The target is the universal stress protein UspA from Syntrophoarchaeum.

Target sequence: MIITVMYKKILVPYDGSSNAEKAVGHAIELAKALPETPQITLLNVIDVHYIVQIAESIYVDMESLEAYSRSVLTAMKEKIKDDIPVEIAVKSGRPWEEIVNEAEEGKYDLIVMGSHGLGFIDRLLVGSTTQGVLRHAKCPVLVINSDREG

Starting binder sequence: QNFTLESVLELALLIAKVFPDSDDIMYLFFNGEDGDYLFVIYYDEELKAMKIAPFPFDFDNEDNLEIFDELFSDDEDNEDYIFYFAYLEDALN

Here is the predicted structure of the unmutated complex.
């Protein structure tokens, strides 16, 4: 099949959740099927707004949070045994905004993400990052919803 | 890069080929100059094949927002199948 747009850079937001890991798996399989192997970037966004809400009096060294995020991304990168260029990136700010900004600034051709994030209790809260990305991204967005084995 | 409806549909076809019998439901979104588009990519048990169901999606349309919430709901009734959205365009003959 001939692809008229070259998909050279794929951005995969990754927060360590099982849904994010499934999104990575889908991005890898898709990358293997593309005419030229793209670069995949695993992006973690440290949610500054959430951190301020929970840590007003006991708050956290941002360098330590960055290091932890990098360790999570590195662990996922090490699981990828395919011959695909994988990069990691850590940003801080509003998750959907930083995802969209990275996709634009880095000239990404596709965003692949899961339907739910790590640690959310309510289905409505899980949708907010995805909604922001869908509304504002200027490249296609692939969302993976794994509901069960059938 | 200039993404068009045609180039994004080509991507949807590739995804369906790469995942030919996946239990996952995949949503390919594209914000085009002529509107927002959604391709729902899933295994159709009646067709025994992957189906790509296009749907013109508009975040400013309240009916679309209710469908959007259903698509990302983890309600058990909706987690098994997200068929409502795939048939909106095809249900009207």
């Amino acid at each position: 099949m001939i692809i008229t747009v070259m998909y050279k850079k794929i951005l995969v937001p990754y927060d360590g959740s099982s849904n994010a890991e499934k999104a990575v798996g889908h991005a890898i399989e898709l990358a293997k099927a593309l005419p030229e192997t793209p670069q995949i970037t695993l992006l973690n966004v440290i949610d500054v707004h959430y951190i301020v809400q929970i840590a007003e009096s006991i708050y956290v060294d941002m360098e330590s949070l960055e290091a932890y995020s990098r360790s999570v991304l590195t662990a996922m990168k090490e699981k990828i045994k395919d011959d695909i260029p994988v990069e990691i990136a850590v940003k801080s700010g509003r998750p959907w905004e930083e995802i969209v900004n990275e996709a634009e600034e880095g000239k990404y051709d596709l965003i692949v993400m899961g339907s739910h994030g790590l640690g959310f209790i309510d289905r409505l809260l899980v949708g907010s990052t995805t909604q922001g990305v869908l509304r504002h991204a200027k490249c296609p967005v692939l969302v993976i919803n794994s509901d069960r084995e059938g | 890069q200039n993404f068009t409806l045609e180039s994004v549909l080509e991507l949807a076809l590739l995804i369906a080929k790469v995942f030919p019998d996946s239990d996952d439901i995949m949503y390919l979104f594209f914000n085009g100059e002529d509107g927002d588009y959604l391709f729902v990519i899933y295994y159709d048990e009646e067709l025994k094949a992957m189906k790509i169901a296009p749907f013109p999606f508009d975040f400013d349309n309240e009916d679309n927002l209710e469908i959007f919430d259903e698509l990302f709901s983890d309600d058990e009734d909706n987690e098994d199948y997200i068929f409502y959205f795939a048939y909106l365009e095809d249900a009207l003959n």

All structures and binding changes are computed rather than measured, and reflect how well each variant's interface is predicted to form.

The first design changes the binder from L to F at position 14, L to E at 65, D to E at 69 and E to L at 76, and is a stronger predicted hit than the start. In the binder's first helix, F14 keeps leucine's contacts with target M1, I3, L30 and L34 and also reaches A33. The other new residues make no steady target contact, so better filling of this hydrophobic patch is the likeliest cause. All four substitutions are carried forward as the parent sequence.

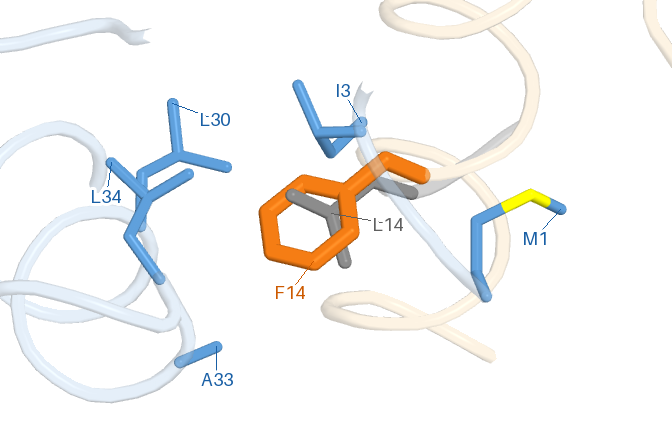
L to F at position 14, with the old side chain gray, the new one orange, and target M1, I3, L30, A33 and L34 blue. Only one of the repeated predictions is pictured each time, with dashes for its possible hydrogen bonds; the discussion ignores those that don't recur across predictions.

Substituting L to M at position 11, F to P at 14 and D to E at 24 is expected to weaken the complex greatly. Binder P14 only grazes the hydrophobic patch, and proline may distort the helix. In the following loop, E24 loses aspartate's salt bridge to target K22 and hydrogen bond to H26. The parent sequence stands.

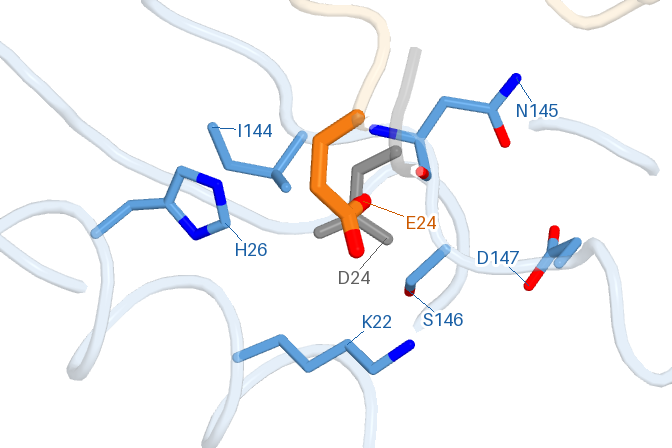
D to E at position 24, with target K22, H26, I144, N145 and S146.

Changing E to S at position 10, F to L at 19, Y to K at 27 and L to S at 88 pushes predicted binding sharply downward. The short binder S10 loses the hydrogen bonds to target T4, and loop residue L19 retains target E29 but not H26 or L30. In the first strand, K27 still pairs with the backbone of target V143. None of these is kept.

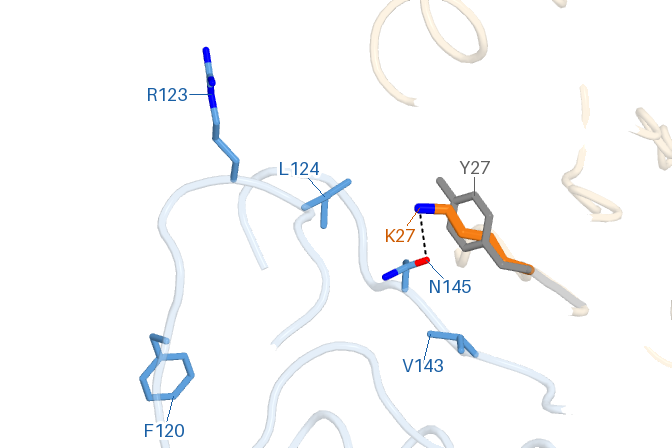
Y to K at position 27, with target R123, L124, V143 and N145.

The binder with S to E at position 7, D to V at 36 and D to T at 77 is predicted to be comparable to the parent sequence, which is retained. Helix residue E7 rests against target V5 as serine does, and the other two positions lie outside the interface.

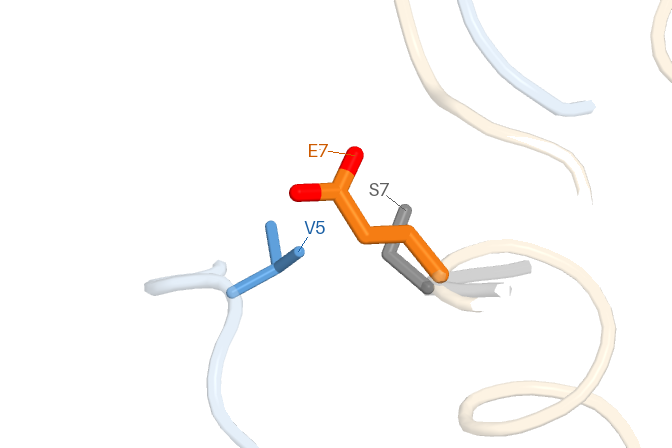
S to E at position 7, with target V5.

Substituting F to Q at position 14, L to F at 28 and L to T at 88 is expected to weaken the complex substantially. Binder Q14 trades broad hydrophobic packing for a hydrogen bond to the backbone of target A33, probably a poor exchange on a nonpolar surface. Strand residue F28 extends its contacts from target L142 to P140 and V141, but binder E10 lets go of target T4. The design is set aside.

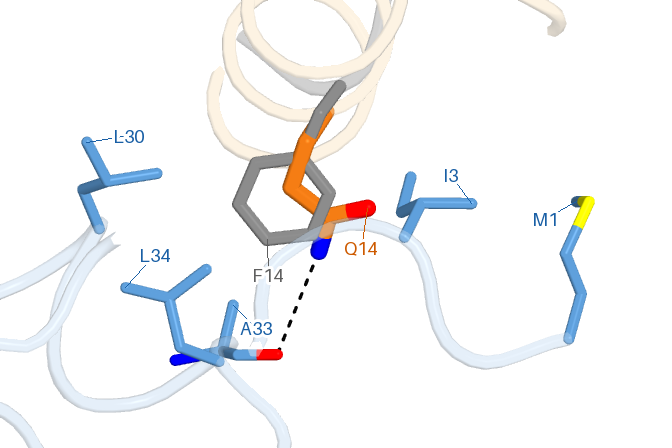
F to Q at position 14, with target M1, I3, L30, A33 and L34.

Changing V to W at position 18, Y to D at 27 and N to R at 93 drives modelled binding far downward. Helix residue W18 meets target A33 instead of E29 and L30, perhaps because it is too bulky for valine's site. Binder D27 preserves the strand pairing without an aromatic ring, and R93 has no lasting target contact. The parent sequence is unchanged.

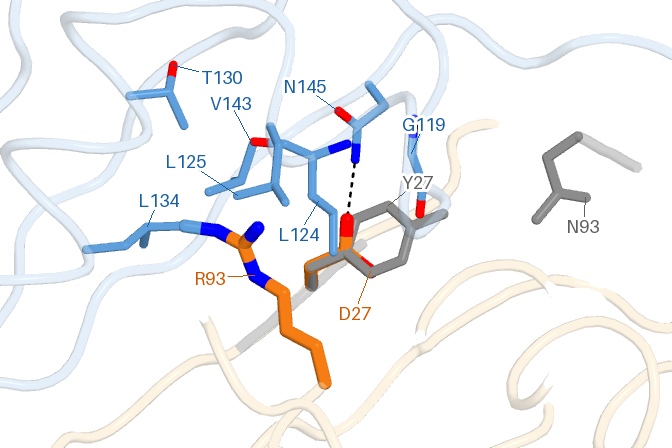
Y to D at position 27 and N to R at 93, with target L124, L134, V143 and N145.

The binder with E to D at position 10, F to L at 19, F to M at 57 and L to E at 88 is a weaker predicted hit and is not kept. The shorter binder D10 still hydrogen-bonds to target T4, though no longer to its backbone. Binder L19 again loses target H26 and L30, and neighboring V18 also loses its packing. Positions 57 and 88 stay off the interface.

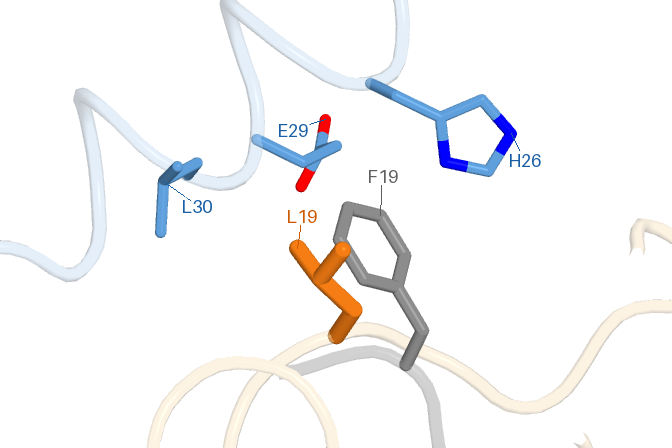
F to L at position 19, with target H26, E29 and L30.

Substituting D to N at position 23, M to Y at 26 and F to G at 29 is expected to strengthen the complex. Where methionine touches only target I144, the binder's strand residue Y26 lies against H26, L142 and I144 and hydrogen-bonds to that histidine. A ring with a polar tip plausibly suits this mixed surface, although its effect is not isolated. Binder G29 gives up packing against target L134 and V143 but keeps its backbone bond to V141, while N23 only brushes target D147 and R148. This design becomes the parent sequence.

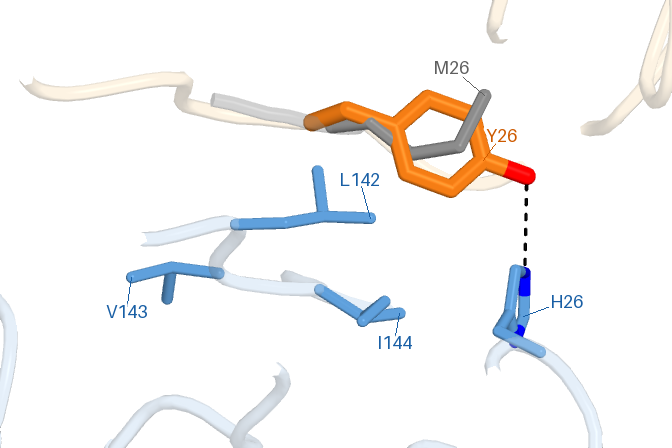
M to Y at position 26, with target H26, L142, V143 and I144.

Changing Q to E at position 1, E to A at 10, Y to R at 27 and F to K at 30 sends predicted binding steeply downward. The binder cannot be placed reliably, so no new contacts explain the result. Possibly E1 repels target D109, glutamine's hydrogen-bond partner, and A10 cannot replace glutamate's bonds to target T4. The parent sequence stays.

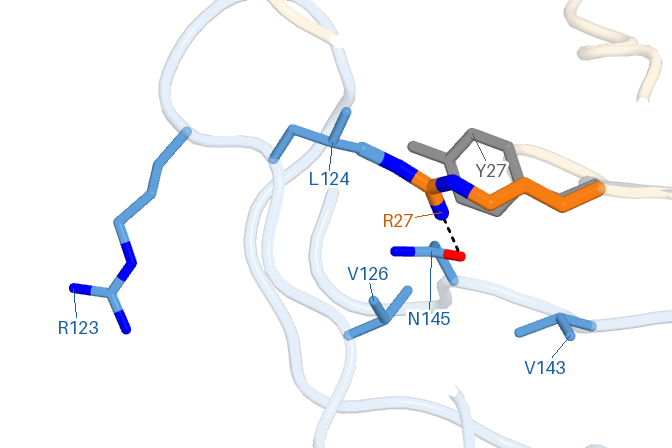
Y to R at position 27, with target R123, L124, V143 and N145.

With F to Y at position 3, L to K at 13 and D to T at 77, the binder is a comparable predicted hit to the parent sequence and does not replace it. Loop residue Y3 gains hydrogen bonds to target D109 and keeps most of phenylalanine's packing, losing target Y7. Binder K13 contacts target M1 as leucine does, presumably through its aliphatic stem.

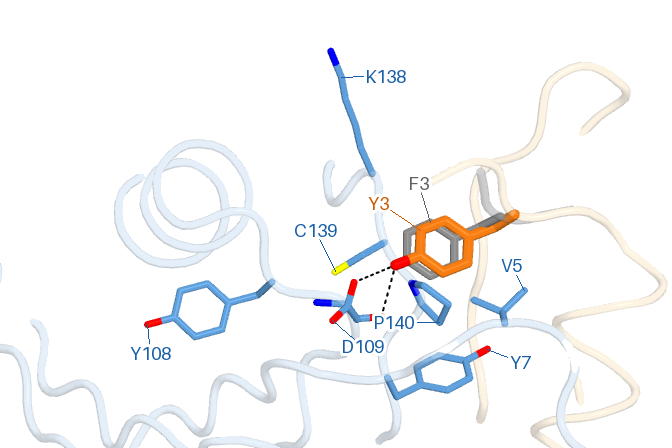
F to Y at position 3, with target V5, Y7, D109, C139 and P140.

Substituting F to I at position 3, E to A at 10, F to Y at 19 and Y to H at 27 is expected to weaken the complex severely. Binder I3 holds only target C139 and P140, A10 loses target T4, and Y19 keeps target H26 but not E29 or L30. The binder shifts, although H27 still pairs with target V143. Nothing is carried forward.

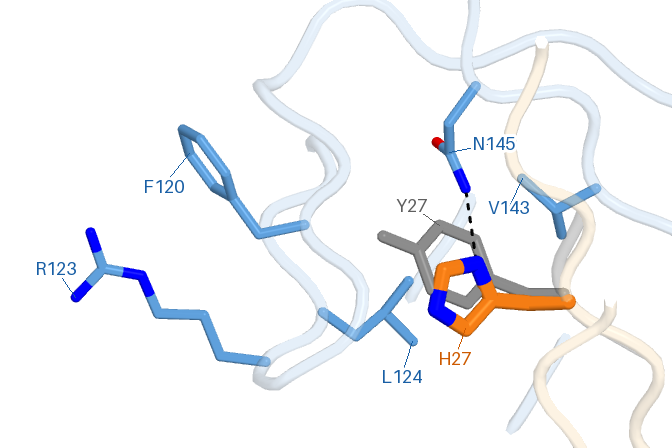
Y to H at position 27, with target L124, V143 and N145.

Changing F to N at position 3, E to H at 10 and L to D at 11 pushes computed binding far downward. Binder N3 merely skims target K138 and P140, H10 loses the bonds to target T4, and the binder moves. Its D11 hydrogen-bonds to target Y7, but a charge in this largely nonpolar region is probably costly. The parent sequence is retained.

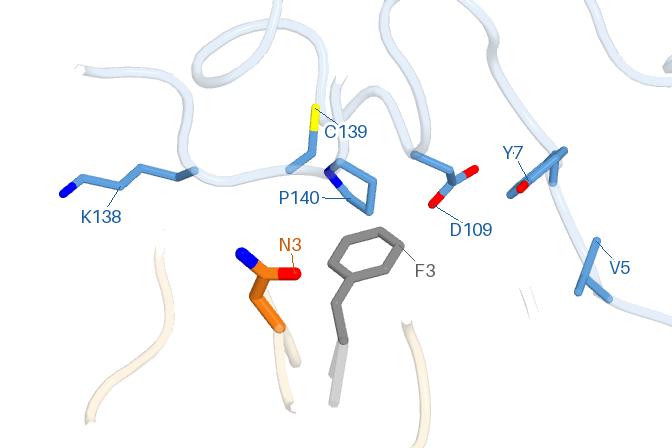
F to N at position 3, with target V5, Y7, D109, K138 and P140.

The binder with E to F at position 10, F to L at 14 and F to S at 19 is a much weaker predicted hit and is dropped. In a shifted pose, F10 leans on target I3 instead of bonding to T4, and S19 scarcely reaches target H26. Binder L14 still contacts target L30, A33 and L34, which suggests that much of the loss arises at the other two positions.

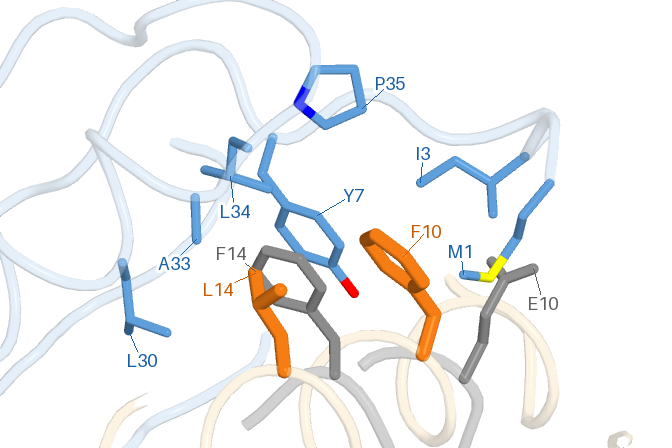
F to L at position 14 and E to F at 10, with target I3, L30, A33 and L34.

Substituting E to N at position 10, Y to A at 27 and L to I at 28 is expected to weaken the complex greatly. Binder N10 loses the hydrogen bonds to target T4, and A27 keeps only its backbone bond to target V143. Binder I28 makes just glancing contact with target L142, perhaps because it branches closer to the backbone. The parent sequence stands.

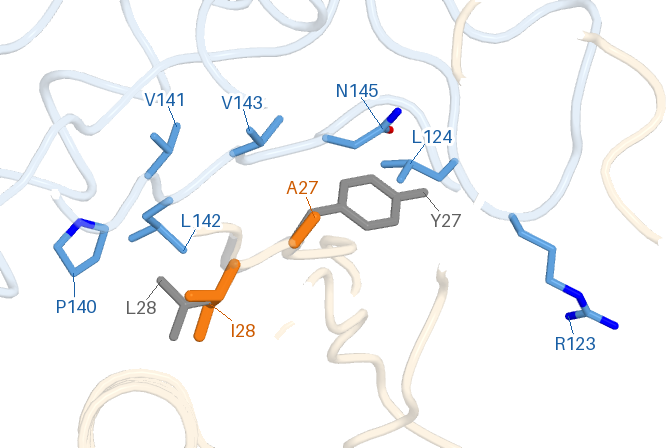
Y to A at position 27 and L to I at 28, with target V141, L142, V143 and N145.

Changing F to H at position 3, L to V at 11, Y to F at 26 and L to R at 28 moves predicted binding sharply downward, and the design is not kept. No reliable bound structure emerges, so any explanation is tentative. Binder F26 lacks the hydroxyl that can bond to target H26, and R28 would put a charge against the nonpolar target L142.

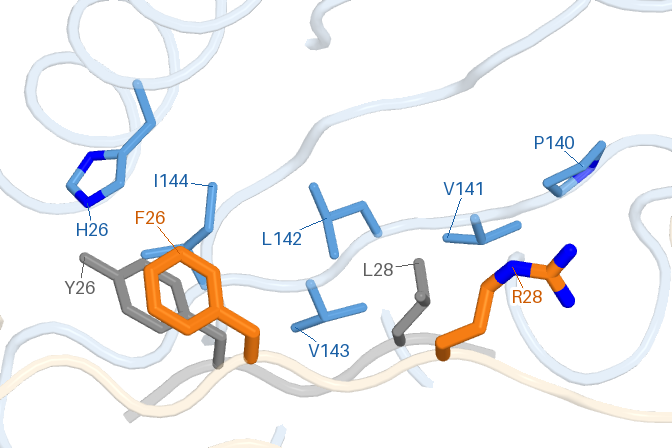
Y to F at position 26 and L to R at 28, with target H26, P140, L142 and I144.

The best design overall is the eighth: QNFTLESVLELALFIAKVFPDSNDIYYLGFNGEDGDYLFVIYYDEELKAMKIAPFPFDFDNEDNEEIFEELFSDDLDNEDYIFYFAYLEDALN

It carries F14, E65, E69 and L76 from the first design, together with N23, Y26 and G29. Its interface is confidently modelled, and it is predicted to bind far better than the start.

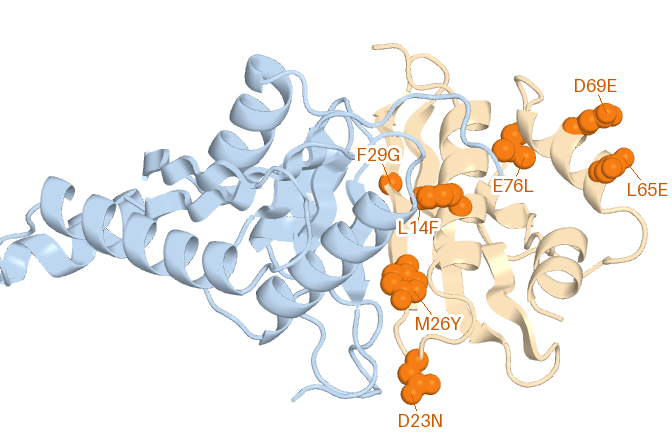
The final complex, with the target pale blue, the binder pale orange and side chains that differ from the start as orange spheres.

The predictions favor a binder strand whose backbone at positions 25, 27 and 29 pairs with target N145, V143 and V141. Side-chain preferences are inferred, since every design combines substitutions. On this strand they are tyrosine at 26 against target H26, L142 and I144, tyrosine at 27 over V143 and N145, and leucine at 28 against L142. Position 29 tolerates glycine.

Around the first helix, the predictions favor phenylalanine or tyrosine at 3 near target V5, D109 and P140, and glutamate at 10 to bond with T4. They also favor leucine at 11 against target Y7, phenylalanine at 14 in the I3, L30, A33 and L34 patch, and valine at 18 with phenylalanine at 19 over E29 and L30. They disfavor designs that replace binder E10, F19 or Y27, place proline or glutamine at 14, put tryptophan at 18, or introduce charge at 11 or 28.